# Side-chain swaps in an antibody Fv against a Carnobacterium methyltransferase

The starting design is an antibody Fv modelled against methylated-DNA--protein-cysteine methyltransferase from Carnobacterium. Structures and binding effects alike are computed rather than measured, and may be mistaken.

Target sequence: MLINSPIGFLHILEDQQGITNIIFVNEEEALAIKKVTTGPFGKQLALELERYFSGELKKFTVPLSLQVGTPFQQHVWQALQNVPYGSTQSYADIAVAIENPKAVRAIGQANRNNPLPIVIPCHRIIGKNGSMTGYSGASEIGIAKKRYLLALEKNNCVSAR

Starting design: VH: EVQLVQSGAELKKPGESLKISCKASGYSFTSYYIVWVRQMPGEGLEWMGSIYPDDSDTRYSLSFEGRVTFSVDKSTTTAYLQWSSLKVSDSAIYYCARPMRPANFLLGLAPWGQGTLVTVSS VL: DIVMTQSPSSLSASVGDRVTITCRASQSISHLLNWYQQKPGKAPKVLIYAASLLRSGIPSRFSGSGSGSHFTLTISSLQPEDFATYYCQEGAVPPWITFGQGTKVEIK

Binder residues are labelled HC (heavy chain) or LC (light chain), and unlabelled residues belong to the target. Numbering is sequential along each chain.

HC Asp55 and HC Asp57 form salt bridges with Arg112 on a target helix, and HC Tyr52 rests against the same arginine. HC Arg101 pairs with Glu29, while HC Leu106 lies on the strand residue Ile23. LC Ala92 and LC Val93 cover a loop at Val68 and Gly69.

## Tyrosine in place of HC Asp55

The predicted effect is negative. The swap removes a carboxylate that pairs with Arg112, and the mutant cannot be placed reliably on the target. A neutral ring is probably a poor substitute for that charge.

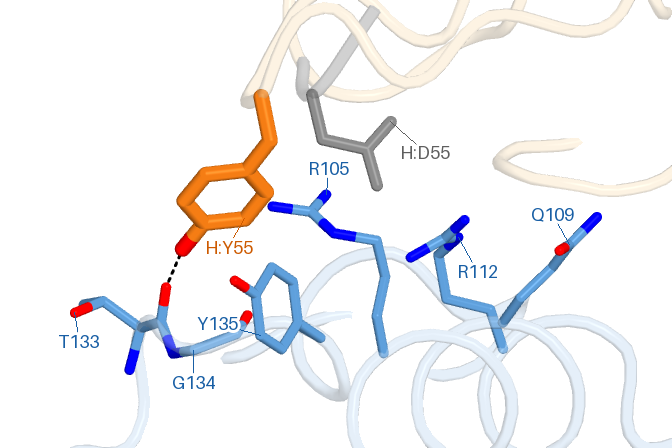
Tyrosine in place of HC Asp55 near Gln109 and Arg112, with the old side chain gray, the new one orange and target residues blue. Throughout, dashed lines are the polar contacts of just the one model drawn; only those that persist from model to model count as bonds in the text.

## Tyrosine in place of HC Asp55 and LC Leu32, phenylalanine in place of HC Asp57, valine in place of LC Ala92

This mutant has a strongly negative predicted effect and no dependable pose. It removes both aspartates facing Arg112 and enlarges the LC side chains touching Val68. Lost charge pairing and crowding could each contribute.

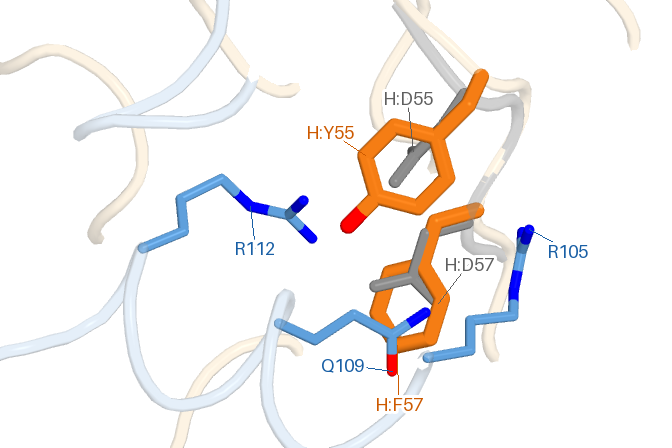
Tyrosine and phenylalanine at HC 55 and 57 near Gln109 and Arg112, overlaid on the earlier pose.

## Glutamate in place of HC Asp57

The predicted effect is about neutral, so the starting design stays. The aspartate hydrogen-bonds to Gln109 and pairs with Arg112, whereas the longer glutamate only grazes them. Keeping a negative charge nearby may matter more than exact geometry.

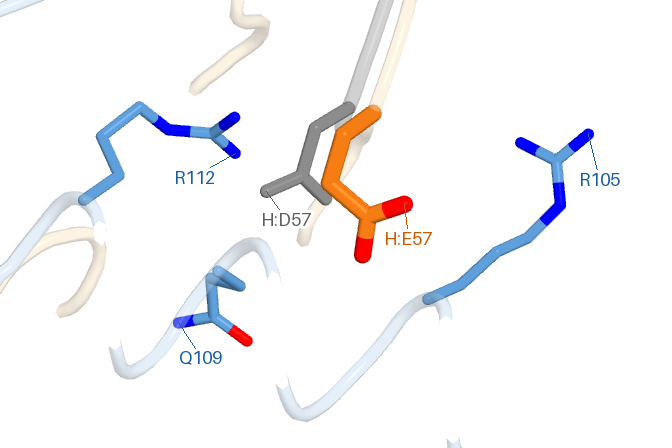
Glutamate in place of HC Asp57, beside Gln109 and Arg112.

## Isoleucine in place of HC Leu106

Here the predicted effect is positive, and the mutant becomes the best design so far. Both isomers sit against Ile23, while HC Tyr33 loses its hydrogen bond to Arg112. Branching nearer the backbone may suit this hydrophobic spot, but the contacts do not explain the gain.

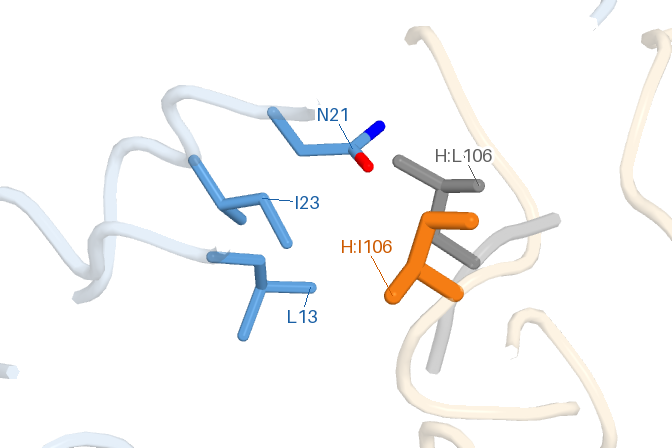
Isoleucine in place of HC Leu106, beside Asn21 and Ile23.

## Leucine in place of HC Pro102

The swap has a negative predicted effect. Proline only brushes Ser136, and leucine is similarly marginal at Ser139. Although HC Tyr33 regains its bond to Arg112, the loss of proline's rigid ring may leave the binder's loop less well shaped.

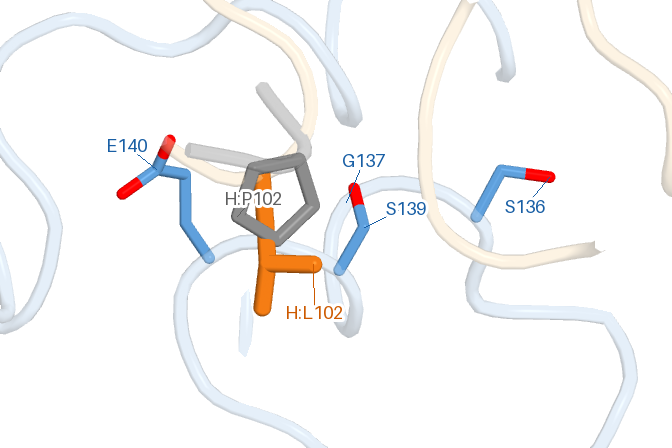
Leucine in place of HC Pro102, near Ser136 and Ser139.

## Glycine in place of HC Arg101

The predicted effect is positive, and glycine is carried forward. The arginine pairs with Glu29 and hydrogen-bonds to the Phe24 backbone, while glycine scarcely reaches either. However, HC Arg98 takes over the salt bridge and HC Pro102 settles against Phe24. Removing the long side chain plausibly lets its neighbours fit better, outweighing contacts lost from HC Ser31 to Ser139 and from LC His31 to Leu13.

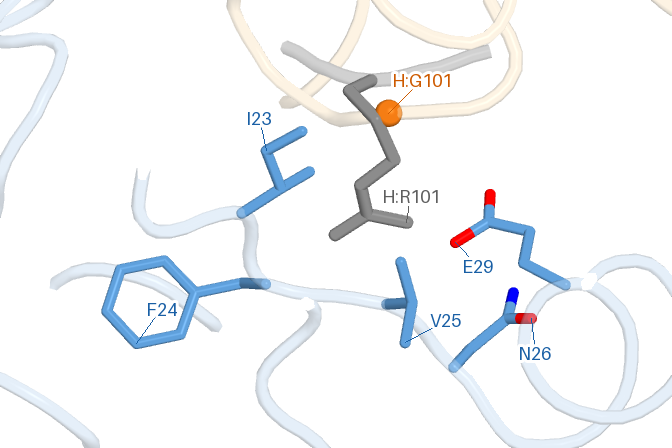
Glycine in place of HC Arg101, near Phe24 and Glu29.

## Threonine in place of HC Ser28, glutamate in place of HC Tyr32, lysine in place of HC Tyr52 and HC Leu107

Together these swaps have a negative predicted effect, and the pose shifts. HC Lys107 exchanges packing on Ile23 for a salt bridge with Glu29. HC Lys52 brings positive charge close to Arg112, which loses its bridge to HC Asp55. HC Thr28 gives up Ile141, and HC Glu32 finds no stable partner. Repulsion at Arg112 is a plausible cause, though no swap is isolated.

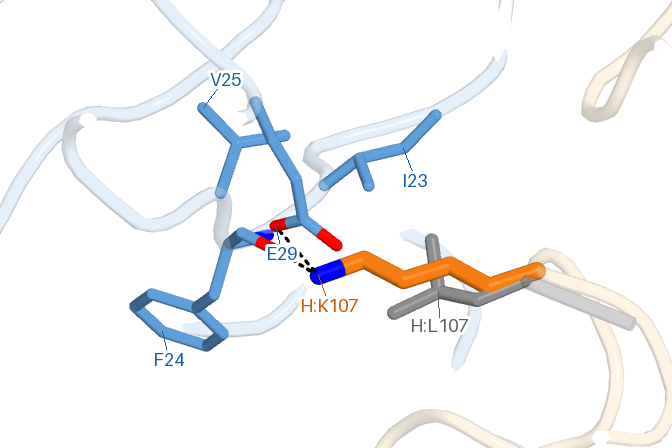
Lysine in place of HC Leu107 near Ile23 and Glu29, with the old binder overlaid on the new pose.

## Arginine in place of LC His31

Against the best design so far, the predicted effect is negative. Histidine lightly touches Glu14, Asp15 and Thr20. Arginine hydrogen-bonds to the Glu14 backbone, and HC Ile106 gains contact with Asn21. These apparent gains leave the decline unexplained.

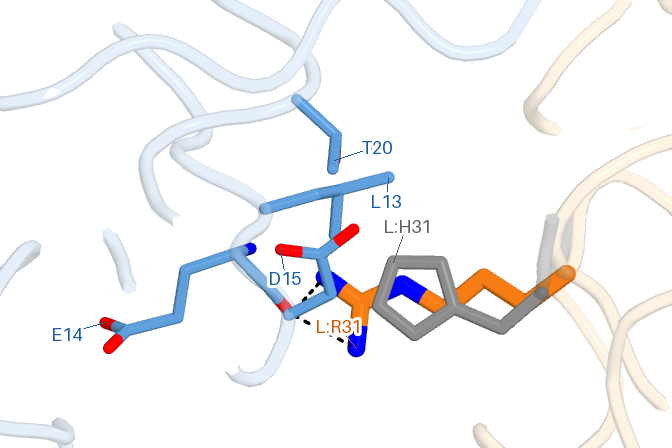
Arginine in place of LC His31, near Glu14, Asp15 and Thr20.

## Histidine in place of LC Tyr49

This framework swap has a positive predicted effect and is kept. Histidine preserves tyrosine's hydrogen bond and packing with His11 and adds contact with Ile33. HC Leu107 now meets His11 too, and new hydrogen bonds join LC Ser56 to the Leu31 backbone and the HC Gly101 backbone to Glu29. The smaller ring may let the surfaces close up.

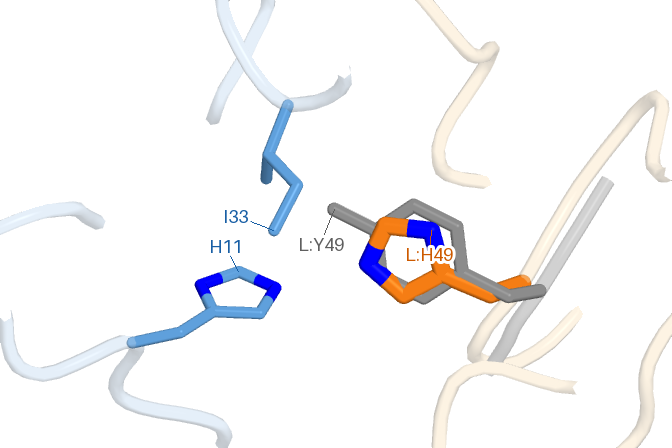
Histidine in place of LC Tyr49, beside His11 and Ile33.

## Arginine in place of HC Ser31, phenylalanine in place of HC Tyr33, glutamate in place of HC Arg98, glutamine in place of HC Leu107

A large negative effect is predicted, and no trustworthy pose emerges. The swaps remove the hydroxyls of residues that hydrogen-bond to Ser139 and Asn113, reverse the charge facing Glu29, and replace the leucine on His11 and Ile23 with a polar amide. Any of these could be costly.

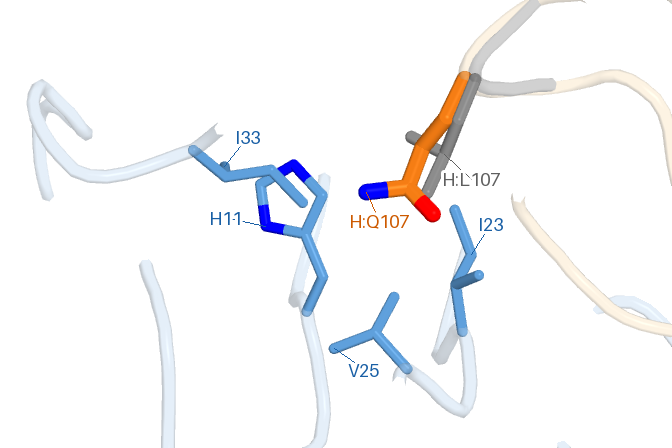
Glutamine in place of HC Leu107 near His11 and Ile23, overlaid on the earlier pose.

## Methionine in place of HC Tyr52, proline in place of HC Asp54, lysine in place of LC Ala92, tyrosine in place of LC Val93

The combined predicted effect is positive, and all four swaps enter the best design so far. HC Met52 and HC Pro54 keep the packing on Arg112 and Gly137, respectively, but give up hydrogen bonds to the Ser136 and Ala138 backbones. The LC contacts move along the target loop, away from Val68: LC Lys92 makes a backbone-to-backbone hydrogen bond with Gly69, and LC Tyr93 covers Gly69 and Thr70.

Elsewhere, the HC Ala103 backbone gains a bond to Asn113, and HC Gly101 loses its bond to Glu29. A better overall fit may be responsible, but the credit belongs to the group.

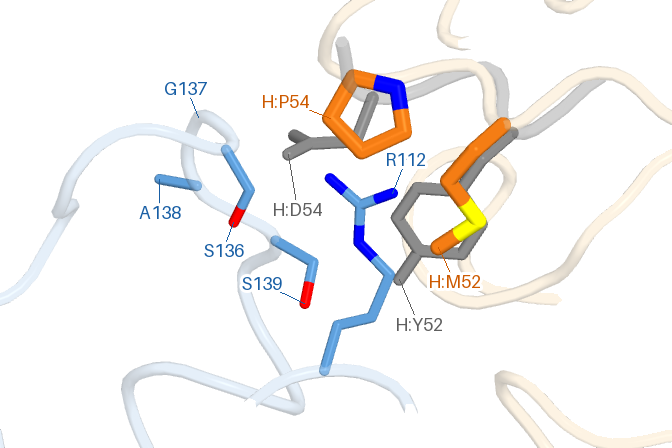
Methionine and proline at HC 52 and 54, near Arg112, Ser136 and Gly137.

## Phenylalanine in place of HC Leu107

The predicted effect is sharply negative. Leucine nestles against His11 and Ile23, whereas the mutant has no reliable placement. Since both side chains are hydrophobic, the likely problem is the size and shape of the ring.

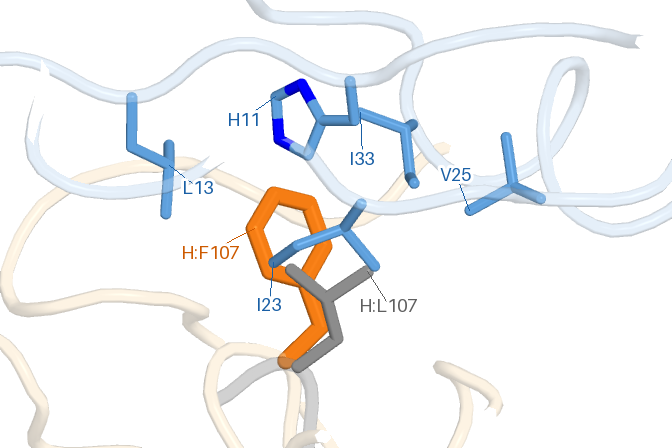
Phenylalanine in place of HC Leu107 near His11 and Ile23, overlaid on the earlier pose.

## Threonine in place of HC Ser28, methionine in place of HC Gly101, tryptophan in place of LC Ser30, histidine in place of LC Lys92

For this mutant the predicted effect is strongly negative, and its pose is uncertain. Beforehand, LC Ser30 touches Gln67 and LC Lys92 bonds with Gly69, while the two HC residues make only glancing contact. Added bulk at HC 101 or LC 30 may obstruct the fit, but the causes cannot be separated.

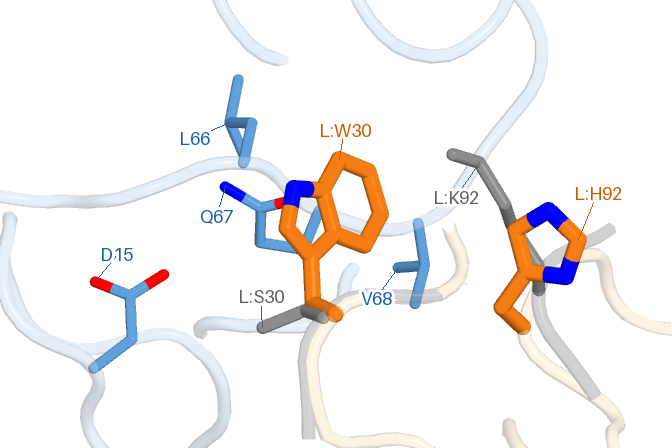
Tryptophan and histidine at LC 30 and 92 near Gln67 and Val68, overlaid on the earlier pose.

## Glycine in place of LC Lys92

The predicted effect is negative. The backbone bond to Gly69 disappears and HC Ile106 leaves Asn21, although LC Leu32 and LC Tyr93 pick up Val68. Glycine has the backbone atoms needed for that bond, so lysine may help indirectly by positioning the loop.

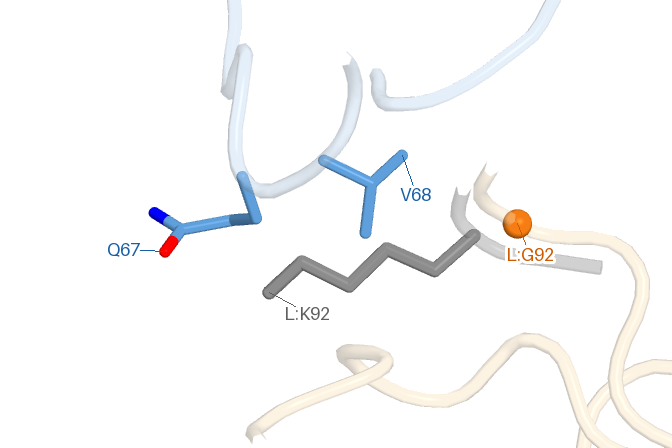
Glycine in place of LC Lys92, near Gln67 and Val68.

## Leucine in place of LC Tyr93

This swap is essentially neutral in its predicted effect, and tyrosine stays. Leucine covers Gly69 and Thr70 as tyrosine does, and LC Lys92 gains contact with Gln67. Neither the aromatic ring nor its hydroxyl appears essential.

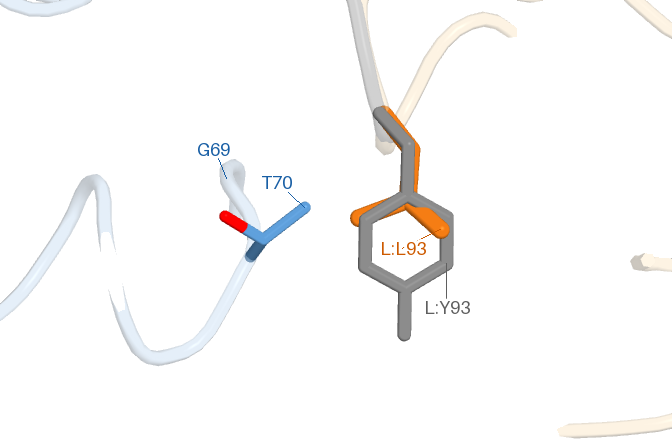
Leucine in place of LC Tyr93, beside Gly69 and Thr70.

## Aspartate in place of HC Ser31, asparagine in place of HC Arg98, threonine in place of LC Ser30, lysine in place of LC His31

The predicted effect is large and negative. HC Asp31 loses serine's hydrogen bond to Ser139, HC Asn98 loses arginine's bridge to Glu29, and LC Lys31 loses histidine's contact with Thr20. LC Thr30 still touches Gln67. Unchanged residues also lose contacts with Phe24 and His11, suggesting that the swaps collectively loosen the hold on the target's strands.

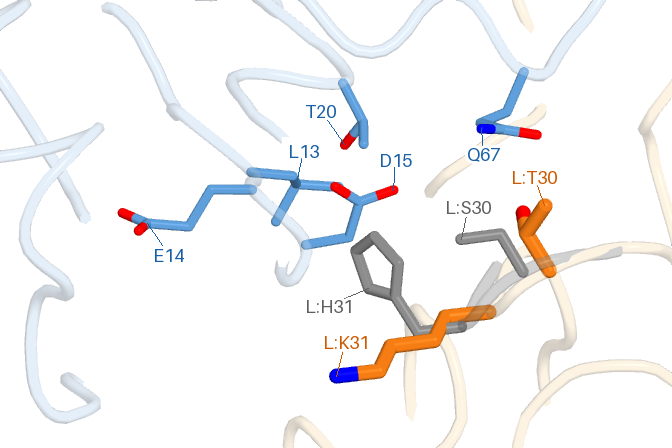
Threonine and lysine at LC 30 and 31, near Thr20 and Gln67.

## The resulting design

The best design overall carries HC Met52, HC Pro54, HC Gly101, HC Ile106, LC His49, LC Lys92 and LC Tyr93. Relative to the start, their predicted effect is strongly positive, and the interface is modelled with confidence.

Final design: VH: EVQLVQSGAELKKPGESLKISCKASGYSFTSYYIVWVRQMPGEGLEWMGSIMPPDSDTRYSLSFEGRVTFSVDKSTTTAYLQWSSLKVSDSAIYYCARPMGPANFILGLAPWGQGTLVTVSS VL: DIVMTQSPSSLSASVGDRVTITCRASQSISHLLNWYQQKPGKAPKVLIHAASLLRSGIPSRFSGSGSGSHFTLTISSLQPEDFATYYCQEGKYPPWITFGQGTKVEIK

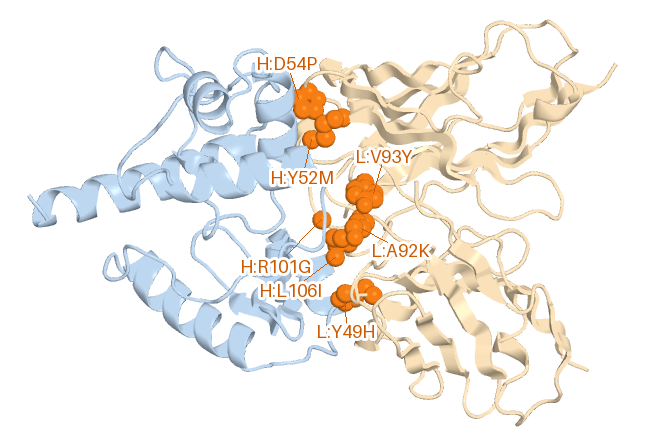
The final complex, with the target pale blue, the binder pale orange and side chains that differ from the start as orange spheres.

## What the predictions favor

At the target's helices, the predictions favor complementary charge. Arg112 is best served by aspartate at HC 55, either acid at HC 57 and an uncharged packing residue at HC 52. Glu29 pairs with HC Arg98 once HC 101 is glycine, and proline is preferred to leucine at HC 102. HC Ser31 and HC Tyr33 supply hydrogen bonds to Ser139 and Asn113.

On the strands around His11 and Ile23, they favor moderate size: isoleucine at HC 106, leucine at HC 107 and histidine at LC 49. The loop at Gly69 and Thr70 suits a backbone bond from LC Lys92 and a sizeable side chain, tyrosine or leucine, at LC 93.

Single swaps argue against aromatic rings at HC 55 and HC 107, arginine at LC 31 and glycine at LC 92. Combined swaps suggest, less firmly, avoiding positive charge beside Arg112 and keeping a basic partner for Glu29.